# Designing a minibinder for molybdopterin synthase

Our target is the molybdopterin synthase catalytic subunit from Acidobacteriota.

Target sequence: MIPSVAVVEGPLDAAALRDAVRDPRAGAVVVFEGCARDHHEGRTVSELAYEAYGPMAEAQLAQLREEALAQFGLWACLINHRVGVVPLMEAAVVVVTAASHRREAFEAAAWIMDRIKERVPIWKRERYPDAVDTWVEGEQRHV

Starting binder: GKLTKKEFKEFLRETLKEIDEIVEEIEDEEEIYEALKEIIDEVMDKLKEVKFKFKDELLERLEKVKNMELENIDQMYNDLKKVVLIALNLD

Here is the predicted structure of the unmutated complex.
């Protein structure tokens, strides 16, 4: 059984999460992957890592999932977030939403990502090679 | 004596305002940095006086944020605000 929310140290499996939400009532399924990129605002990113307090983060993700299910009328919602070093092009977060119609599924996924940044105790670290820049946490899209 | 959760959350709301005012009104980074460290200490002191969910985790994160170097002041600022927002959203 795939848990509805998880904070994991290893690679995320978006395909497995997608398959876990198959439901004949769902006219739309959205899979969002927030992936590590090789640069930010003209600077090369050498390392992306996430820190979390696992049990606390999972509790907040679970609460967020319950809110999303109710607010958007979802049939299913799965949220997995990776911690530790995330290699380039790999997903740091996967959100899967299933709804009767596409608008609710899309809006829920976007809403969930905004709330993760705001409410969930998971912190992002970015490093830039060959630079004396400070680590910067700000509004960054998990695309 | 002891601090109620409601009083603590009221303090946190005012603290968010203070954090923004410090960054907006003070131009010297070292002065901002020292002001943020004082705020972190005050938040930690208040949190120790309230019955609060995940208190130990919040205190640990605040200690890490307090120990950031001056060159990481933007991260210090953002992480401090996130800790306060997380605490405001806990039951």
């Amino acid at each position: 059984m795939i848990p509805s929310v998880a904070v994991v140290e290893g690679p995320l499996d978006a395909a497995a999460l997608r398959d876990a939400v198959r439901d004949p009532r769902a006219g739309a399924v959205v899979v969002f992957e927030g992936c590590a990129r090789d640069h930010h605002e003209g600077r090369t990113v050498s390392e992306l890592a996430y820190e979390a307090y696992g049990p606390m983060a999972e509790a907040q993700l679970a609460q967020l999932r319950e809110e999303a299910l109710a607010q958007f009328g979802l049939w299913a919602c799965l949220i997995n977030h990776r911690v530790g070093v995330v290699p380039l092009m790999e997903a740091a977060v996967v959100v899967v939403t299933a709804a009767s119609h596409r608008r609710e599924a899309f809006e829920a996924a976007a809403w969930i990502m905004d709330r993760i940044k705001e409410r969930v105790p998971i912190w992002k670290r970015e490093r830039y090679p060959d630079a004396v820049d400070t680590w910067v946490e700000g509004e960054q899209r998990h695309v | 004596g002891k601090l109620t959760k409601k009083e603590f959350k009221e303090f946190l709301r005012e603290t968010l305002k203070e954090i923004d005012e410090i960054v907006e009104e003070i131009e010297d980074e070292e002065e901002i940095y020292e002001a943020l460290k004082e705020i972190i200490d005050e938040v930690m002191d208040k949190l120790k006086e309230v019955k609060f969910k995940f208190k130990d985790e919040l205190l640990e994160r605040l200690e890490k944020v307090k120990n950031m170097e001056l060159e990481n002041i933007d991260q210090m600022y953002n992480d401090l605000k996130k800790v306060v927002l997380i605490a405001l959203n806990l039951d």

Every structure and every effect on binding described here is a computed prediction, with no laboratory measurement behind it.

## The strands around target Trp123

Let's begin with leucine in place of Asp79, on the binder's helix 4. Its predicted effect on binding, judged against the starting design, is neutral. The aspartate rests against target Trp123 and forms a salt bridge with target Arg125. Leucine gives up both, but it and several other binder residues now reach target Glu137, which may compensate. We keep only improvements, so the starting design remains our reference, the best so far.

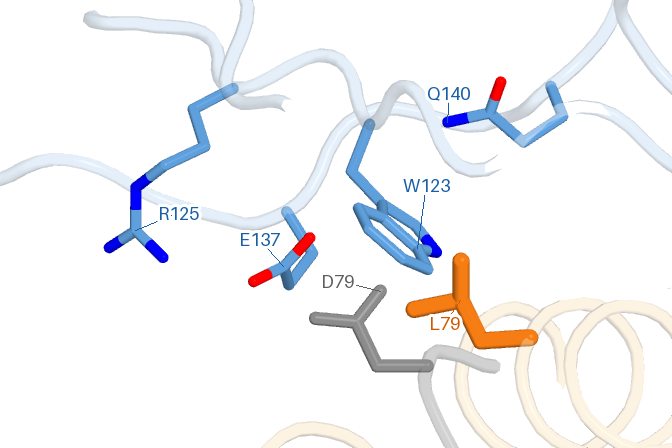
Leucine (orange) in place of binder Asp79 (gray), with target Trp123, Arg125 and Glu137 in blue. Each close-up shows one of several predicted models, with close polar atoms joined by dashes; the text counts only contacts that most of the models share.

Next, valine in place of binder Arg61, together with glutamate in place of Gln75, appears severely detrimental to predicted binding. In the reference, Arg61 reaches from helix 3 to pair with target Glu51, while Gln75 on helix 4 lies against target Arg125. The mutant cannot be placed reliably on the target, and this pair alone cannot tell us which change is responsible.

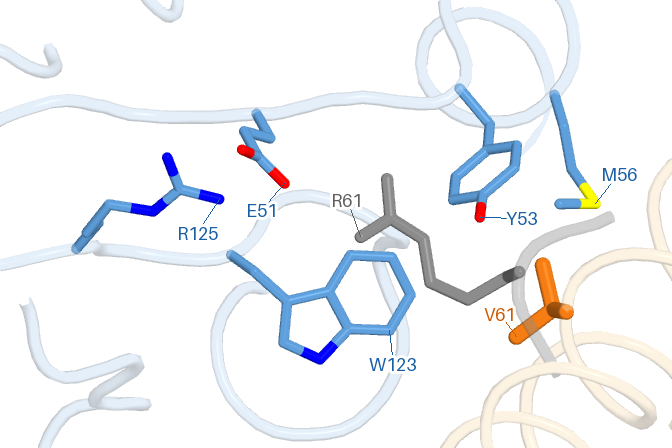
Valine in place of binder Arg61, with target Glu51, Tyr53, Trp123 and Arg125.

## Target Tyr53, Met56 and the binder's helices

We try arginine in place of binder Glu57, and predicted binding drops. This helix 3 glutamate touches target Tyr53 and Met56, whereas arginine here keeps only Tyr53. Binder Glu60 also loses target Tyr53, and binder Asp79 loses target Trp123, so the cost may lie in a generally looser fit.

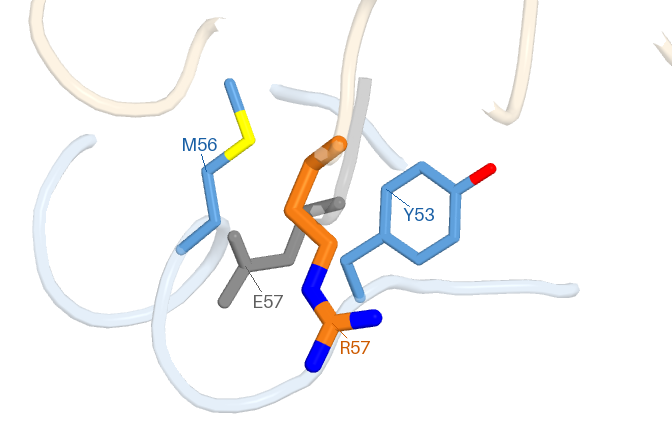
Arginine in place of binder Glu57, with target Tyr53 and Met56.

Move one residue along, to tyrosine in place of binder Leu58. The modelled effect is a reduction in binding. Either side chain meets target Met56, but with tyrosine, binder Asp79 comes away from target Trp123. Perhaps the larger ring disturbs how the helices sit.

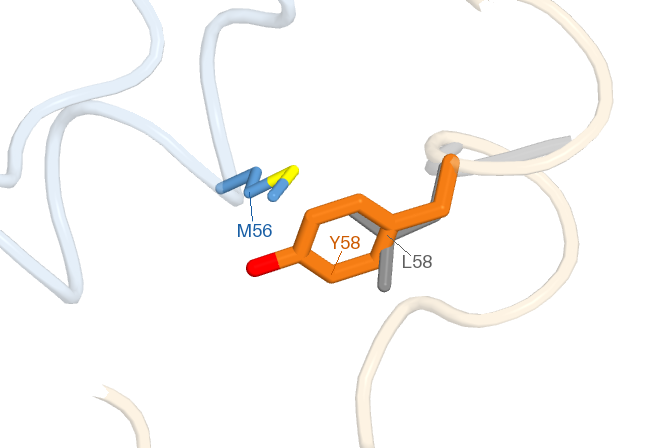
Tyrosine in place of binder Leu58, with target Met56.

Over on helix 4, glycine in place of binder Asn78 appears inconsequential for predicted binding. Neither residue has a lasting contact with the target, so there may be little to lose. The reference stays as it is.

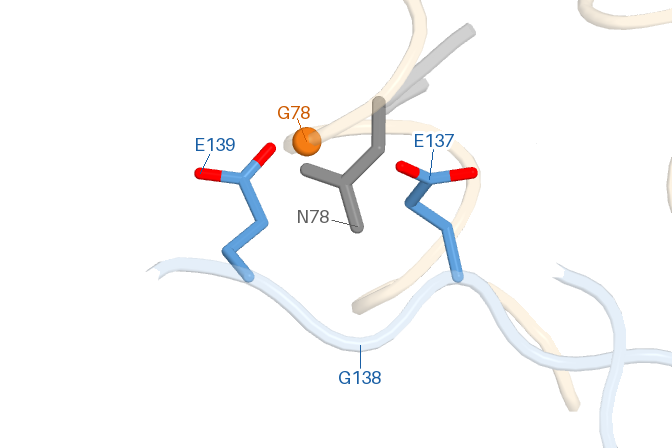
Glycine in place of binder Asn78, with target Glu137, Gly138 and Glu139.

Now we try serine in place of binder Phe54, and computed binding falls. This loop position still touches target Met56, and binder Leu90 joins it there. But binder Leu58 loses that methionine, and binder Glu60 loses target Tyr53. A small polar side chain probably covers the greasy methionine less well than an aromatic ring does.

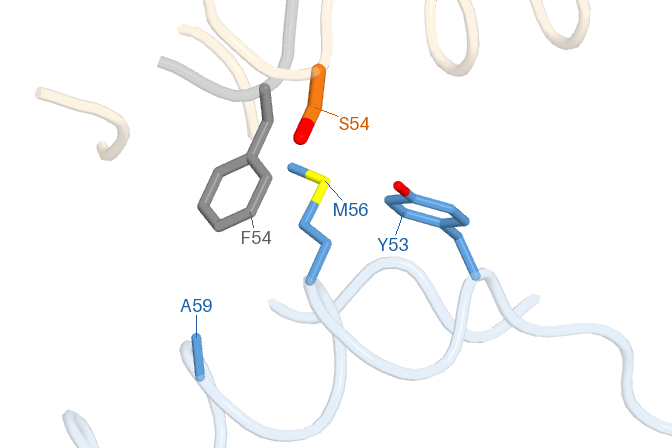
Serine in place of binder Phe54, with target Tyr53, Met56 and Ala59.

What about valine in place of binder Arg61 by itself? The predicted effect is a large reduction in binding. Consider what the arginine does on the target: it forms a salt bridge with Glu51, makes a backbone hydrogen bond with Tyr53, and lies along Tyr53 and Trp123. Short, uncharged valine presumably cannot replace that reach and charge, and no dependable binding arrangement emerges. This change alone could account for the earlier double mutant.

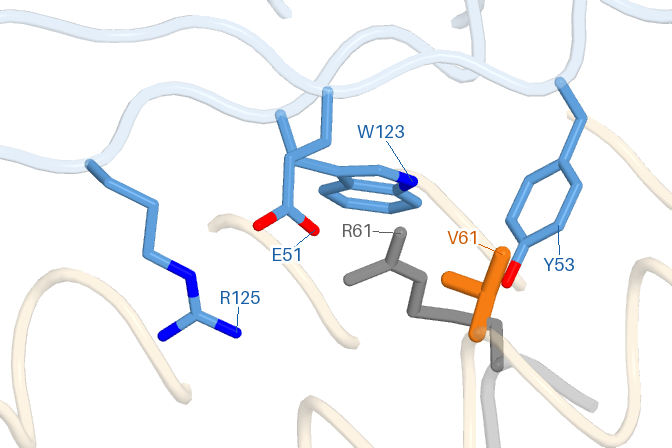
Valine in place of binder Arg61, with target Glu51, Tyr53, Trp123 and Arg125.

Leucine in place of binder Glu60, combined with valine in place of Gln75, appears to leave predicted binding about the same. Position 60 lets go of target Tyr53, and position 75 now only grazes target Arg125. Those contacts seem dispensable, but we gain nothing and keep neither change.

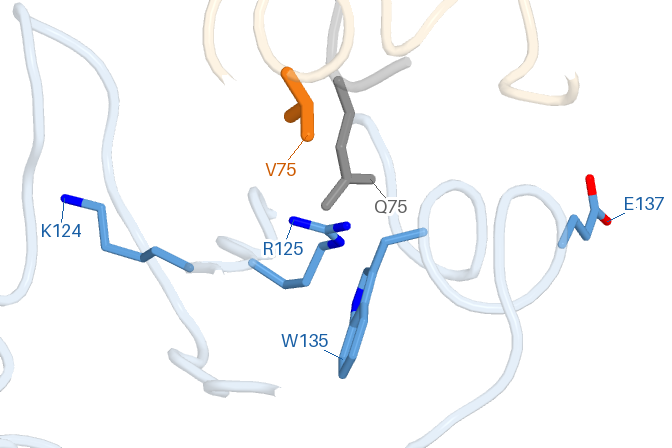
Valine in place of binder Gln75, with target Lys124, Arg125, Trp135 and Glu137.

## The target's Pro121 loop and nearby strands

We try aspartate in place of binder Val83, and modelled binding drops sharply. This helix 4 valine only brushes target Trp123, yet the mutant has no reliable placement. So light a contact hardly explains the loss. My guess is that a charge is costly in this sheltered spot.

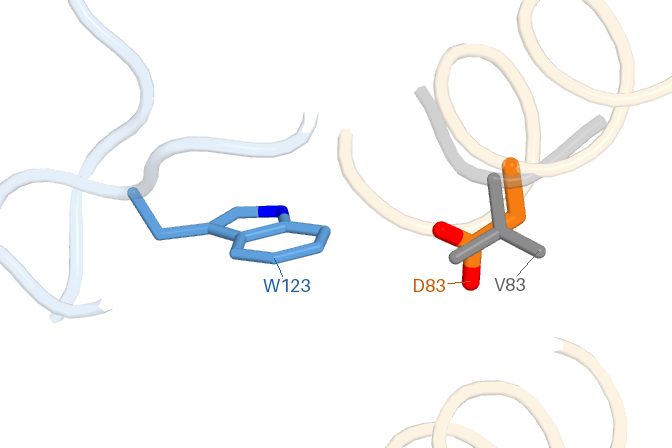
Aspartate in place of binder Val83, with target Trp123.

A turn further on, the computed effect of leucine in place of binder Ile86 is weaker binding. Isoleucine sits against target Arg119, Pro121 and Trp123. Leucine keeps them all and adds target Val120, so the contacts do not explain the result. Shape may matter, since leucine branches farther from the backbone.

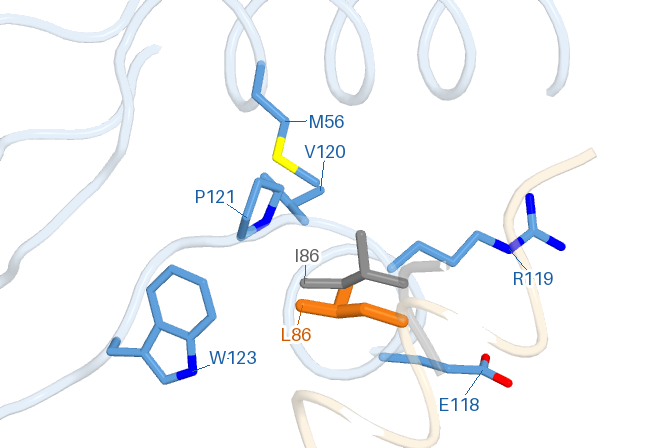
Leucine in place of binder Ile86, with target Arg119, Val120, Pro121 and Trp123.

Valine in place of binder Arg61, this time with aspartate in place of Glu71, appears strongly detrimental to predicted binding. Glu71 sits in a binder loop with no regular partner on the target. The complex is again uncertain, as with valine alone, so the second change offers no evident rescue.

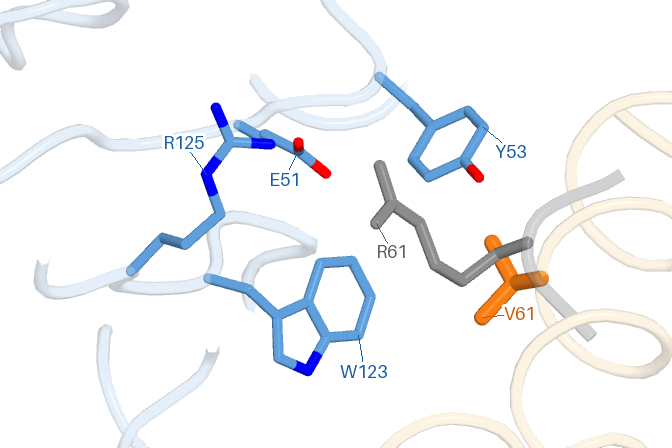
Valine in place of binder Arg61, with target Glu51, Tyr53, Trp123 and Arg125.

We try glycine in place of binder Asn78 together with threonine in place of Ile86, and predicted binding rises. Gly78 still has no steady partner. Thr86 stays against target Pro121 and gains a hydrogen bond to the backbone of target Arg119, while binder Phe54 picks up target Tyr53 and Pro55. Threonine branches as isoleucine does but carries a hydroxyl, which may suit exposed loop backbone. Since glycine alone is neutral, threonine is the likelier contributor, though the two could cooperate. Both go into our new reference.

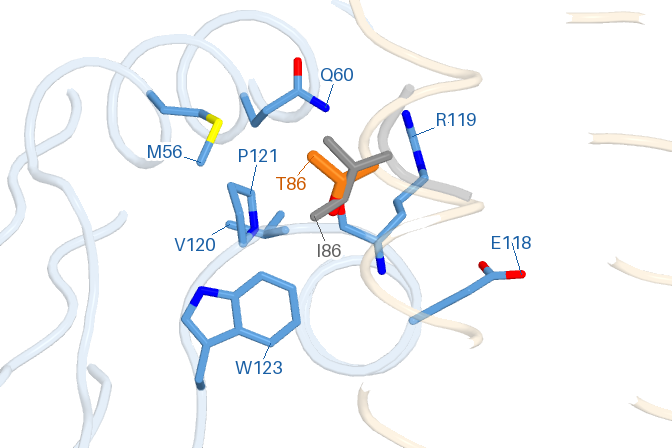
Threonine in place of binder Ile86, with target Arg119, Val120, Pro121 and Trp123.

Judged against that reference, the predicted effect of isoleucine in place of binder Lys82 is a reduction in binding. From helix 4, the lysine donates hydrogen bonds to the backbone of target Val120 and Ile122, which isoleucine's side chain cannot do. It still touches the target loop, but the binder shifts, and its Asn89 loses a hydrogen bond to target Arg119. The lysine probably holds the helix in register.

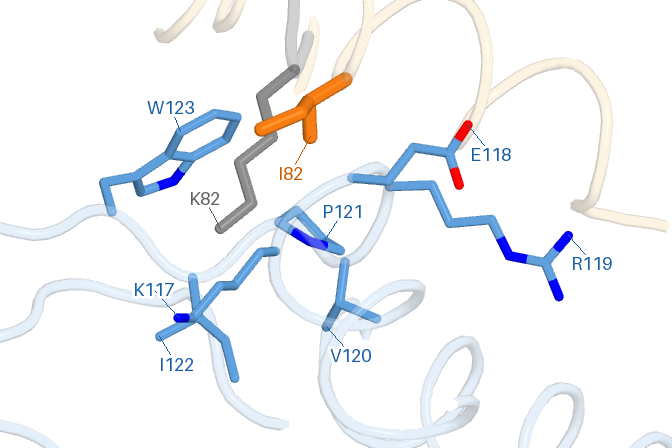
Isoleucine in place of binder Lys82, with target residues Lys117 through Trp123.

Asparagine in place of binder Leu85, on the same helix, appears beneficial to modelled binding. Both residues lie against target Glu118 and Arg119, so the contacts give no clear reason. A polar amide may simply be a better neighbour for those charged residues. We carry Asn85 forward.

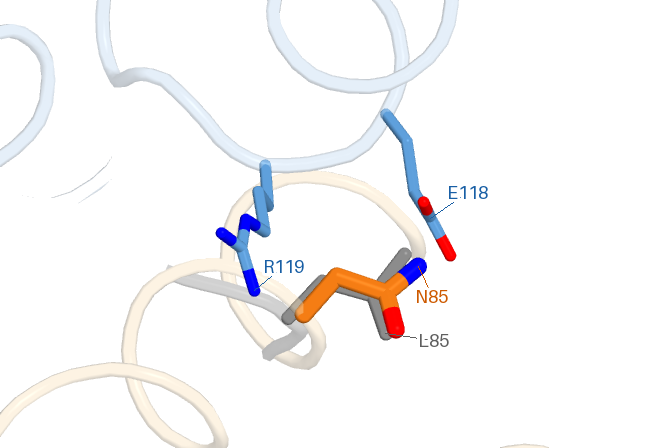
Asparagine in place of binder Leu85, with target Glu118 and Arg119.

## The stretch from target Glu51 to Gln60

We try isoleucine in place of binder Leu90, and computed binding rises. In the binder's terminal loop, leucine presses against target Gln60, while isoleucine only skims it. Why less contact should help is unclear, though it might ease crowding. Ile90 joins the reference.

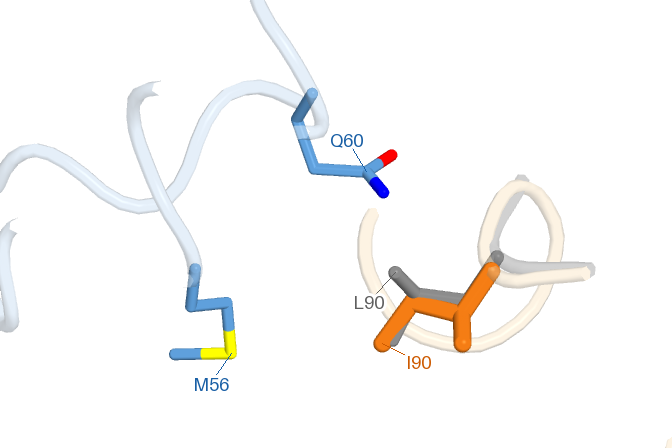
Isoleucine in place of binder Leu90, with target Met56 and Gln60.

Now we return to arginine in place of binder Glu57. Its predicted effect against the current reference is neutral. This time arginine holds both target Tyr53 and Met56, just as glutamate does, which may be why the earlier penalty disappears. So the same change can fare differently in a different background. We keep the glutamate.

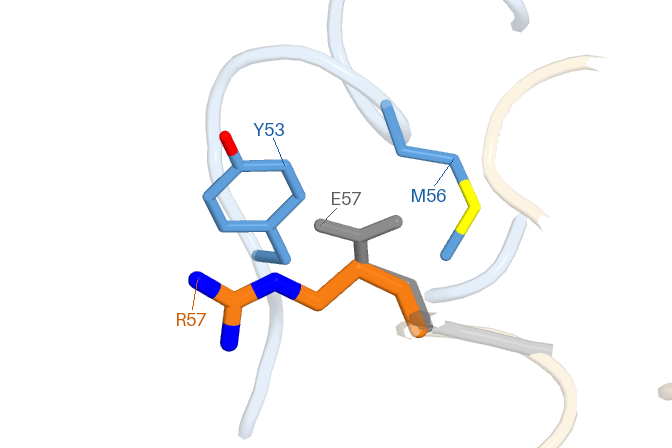
Arginine in place of binder Glu57, with target Tyr53 and Met56.

Valine in place of binder Arg61, with leucine back in place of Ile90, appears highly detrimental to predicted binding. Val61 touches target Tyr53 and Trp123, and Leu90 meets target Met56 and Gln60, but the salt bridge to target Glu51 is gone. The single changes suggest that both contribute, with the missing arginine probably costing more.

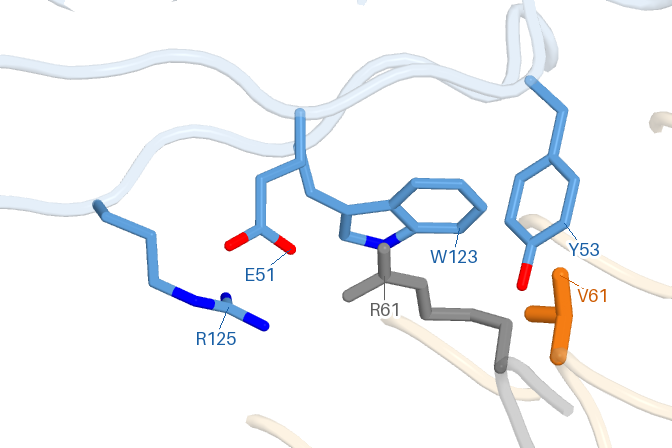
Valine in place of binder Arg61, with target Glu51, Tyr53, Trp123 and Arg125.

## The whole interface

Our best design, then, carries Gly78, Asn85, Thr86 and Ile90. It is predicted to bind far better than the starting design, and its interface is modelled with confidence.

Final binder: GKLTKKEFKEFLRETLKEIDEIVEEIEDEEEIYEALKEIIDEVMDKLKEVKFKFKDELLERLEKVKNMELENIDQMYGDLKKVVNTALNID

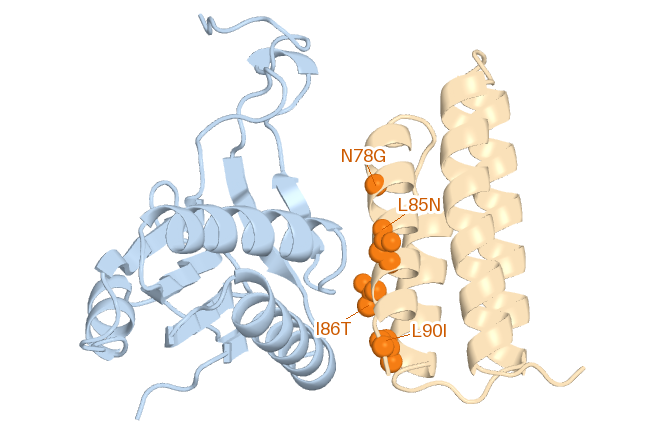
The final complex, with the target pale blue, the binder pale orange and the changed side chains as orange spheres.

So what does this target want? Above all, the predictions favor arginine at binder position 61, pairing with target Glu51 and lying against target Trp123. They favor hydrogen bond donors facing the backbone of the target loop: lysine at 82 for Val120 and Ile122, and threonine at 86 for Arg119, although we see threonine only alongside Gly78. Beside target Glu118 and Arg119, they prefer polar asparagine to leucine at 85.

Around target Met56, the predictions favor hydrophobic cover from binder Phe54 and Leu58, and near target Gln60 they prefer isoleucine at 90. Binder positions 60, 75, 78 and 79 tolerate the changes tried, while 57 depends on its background.

What they disfavor most in the binder is valine at 61 or aspartate at 83, followed by serine at 54, tyrosine at 58, isoleucine at 82 and leucine at 86.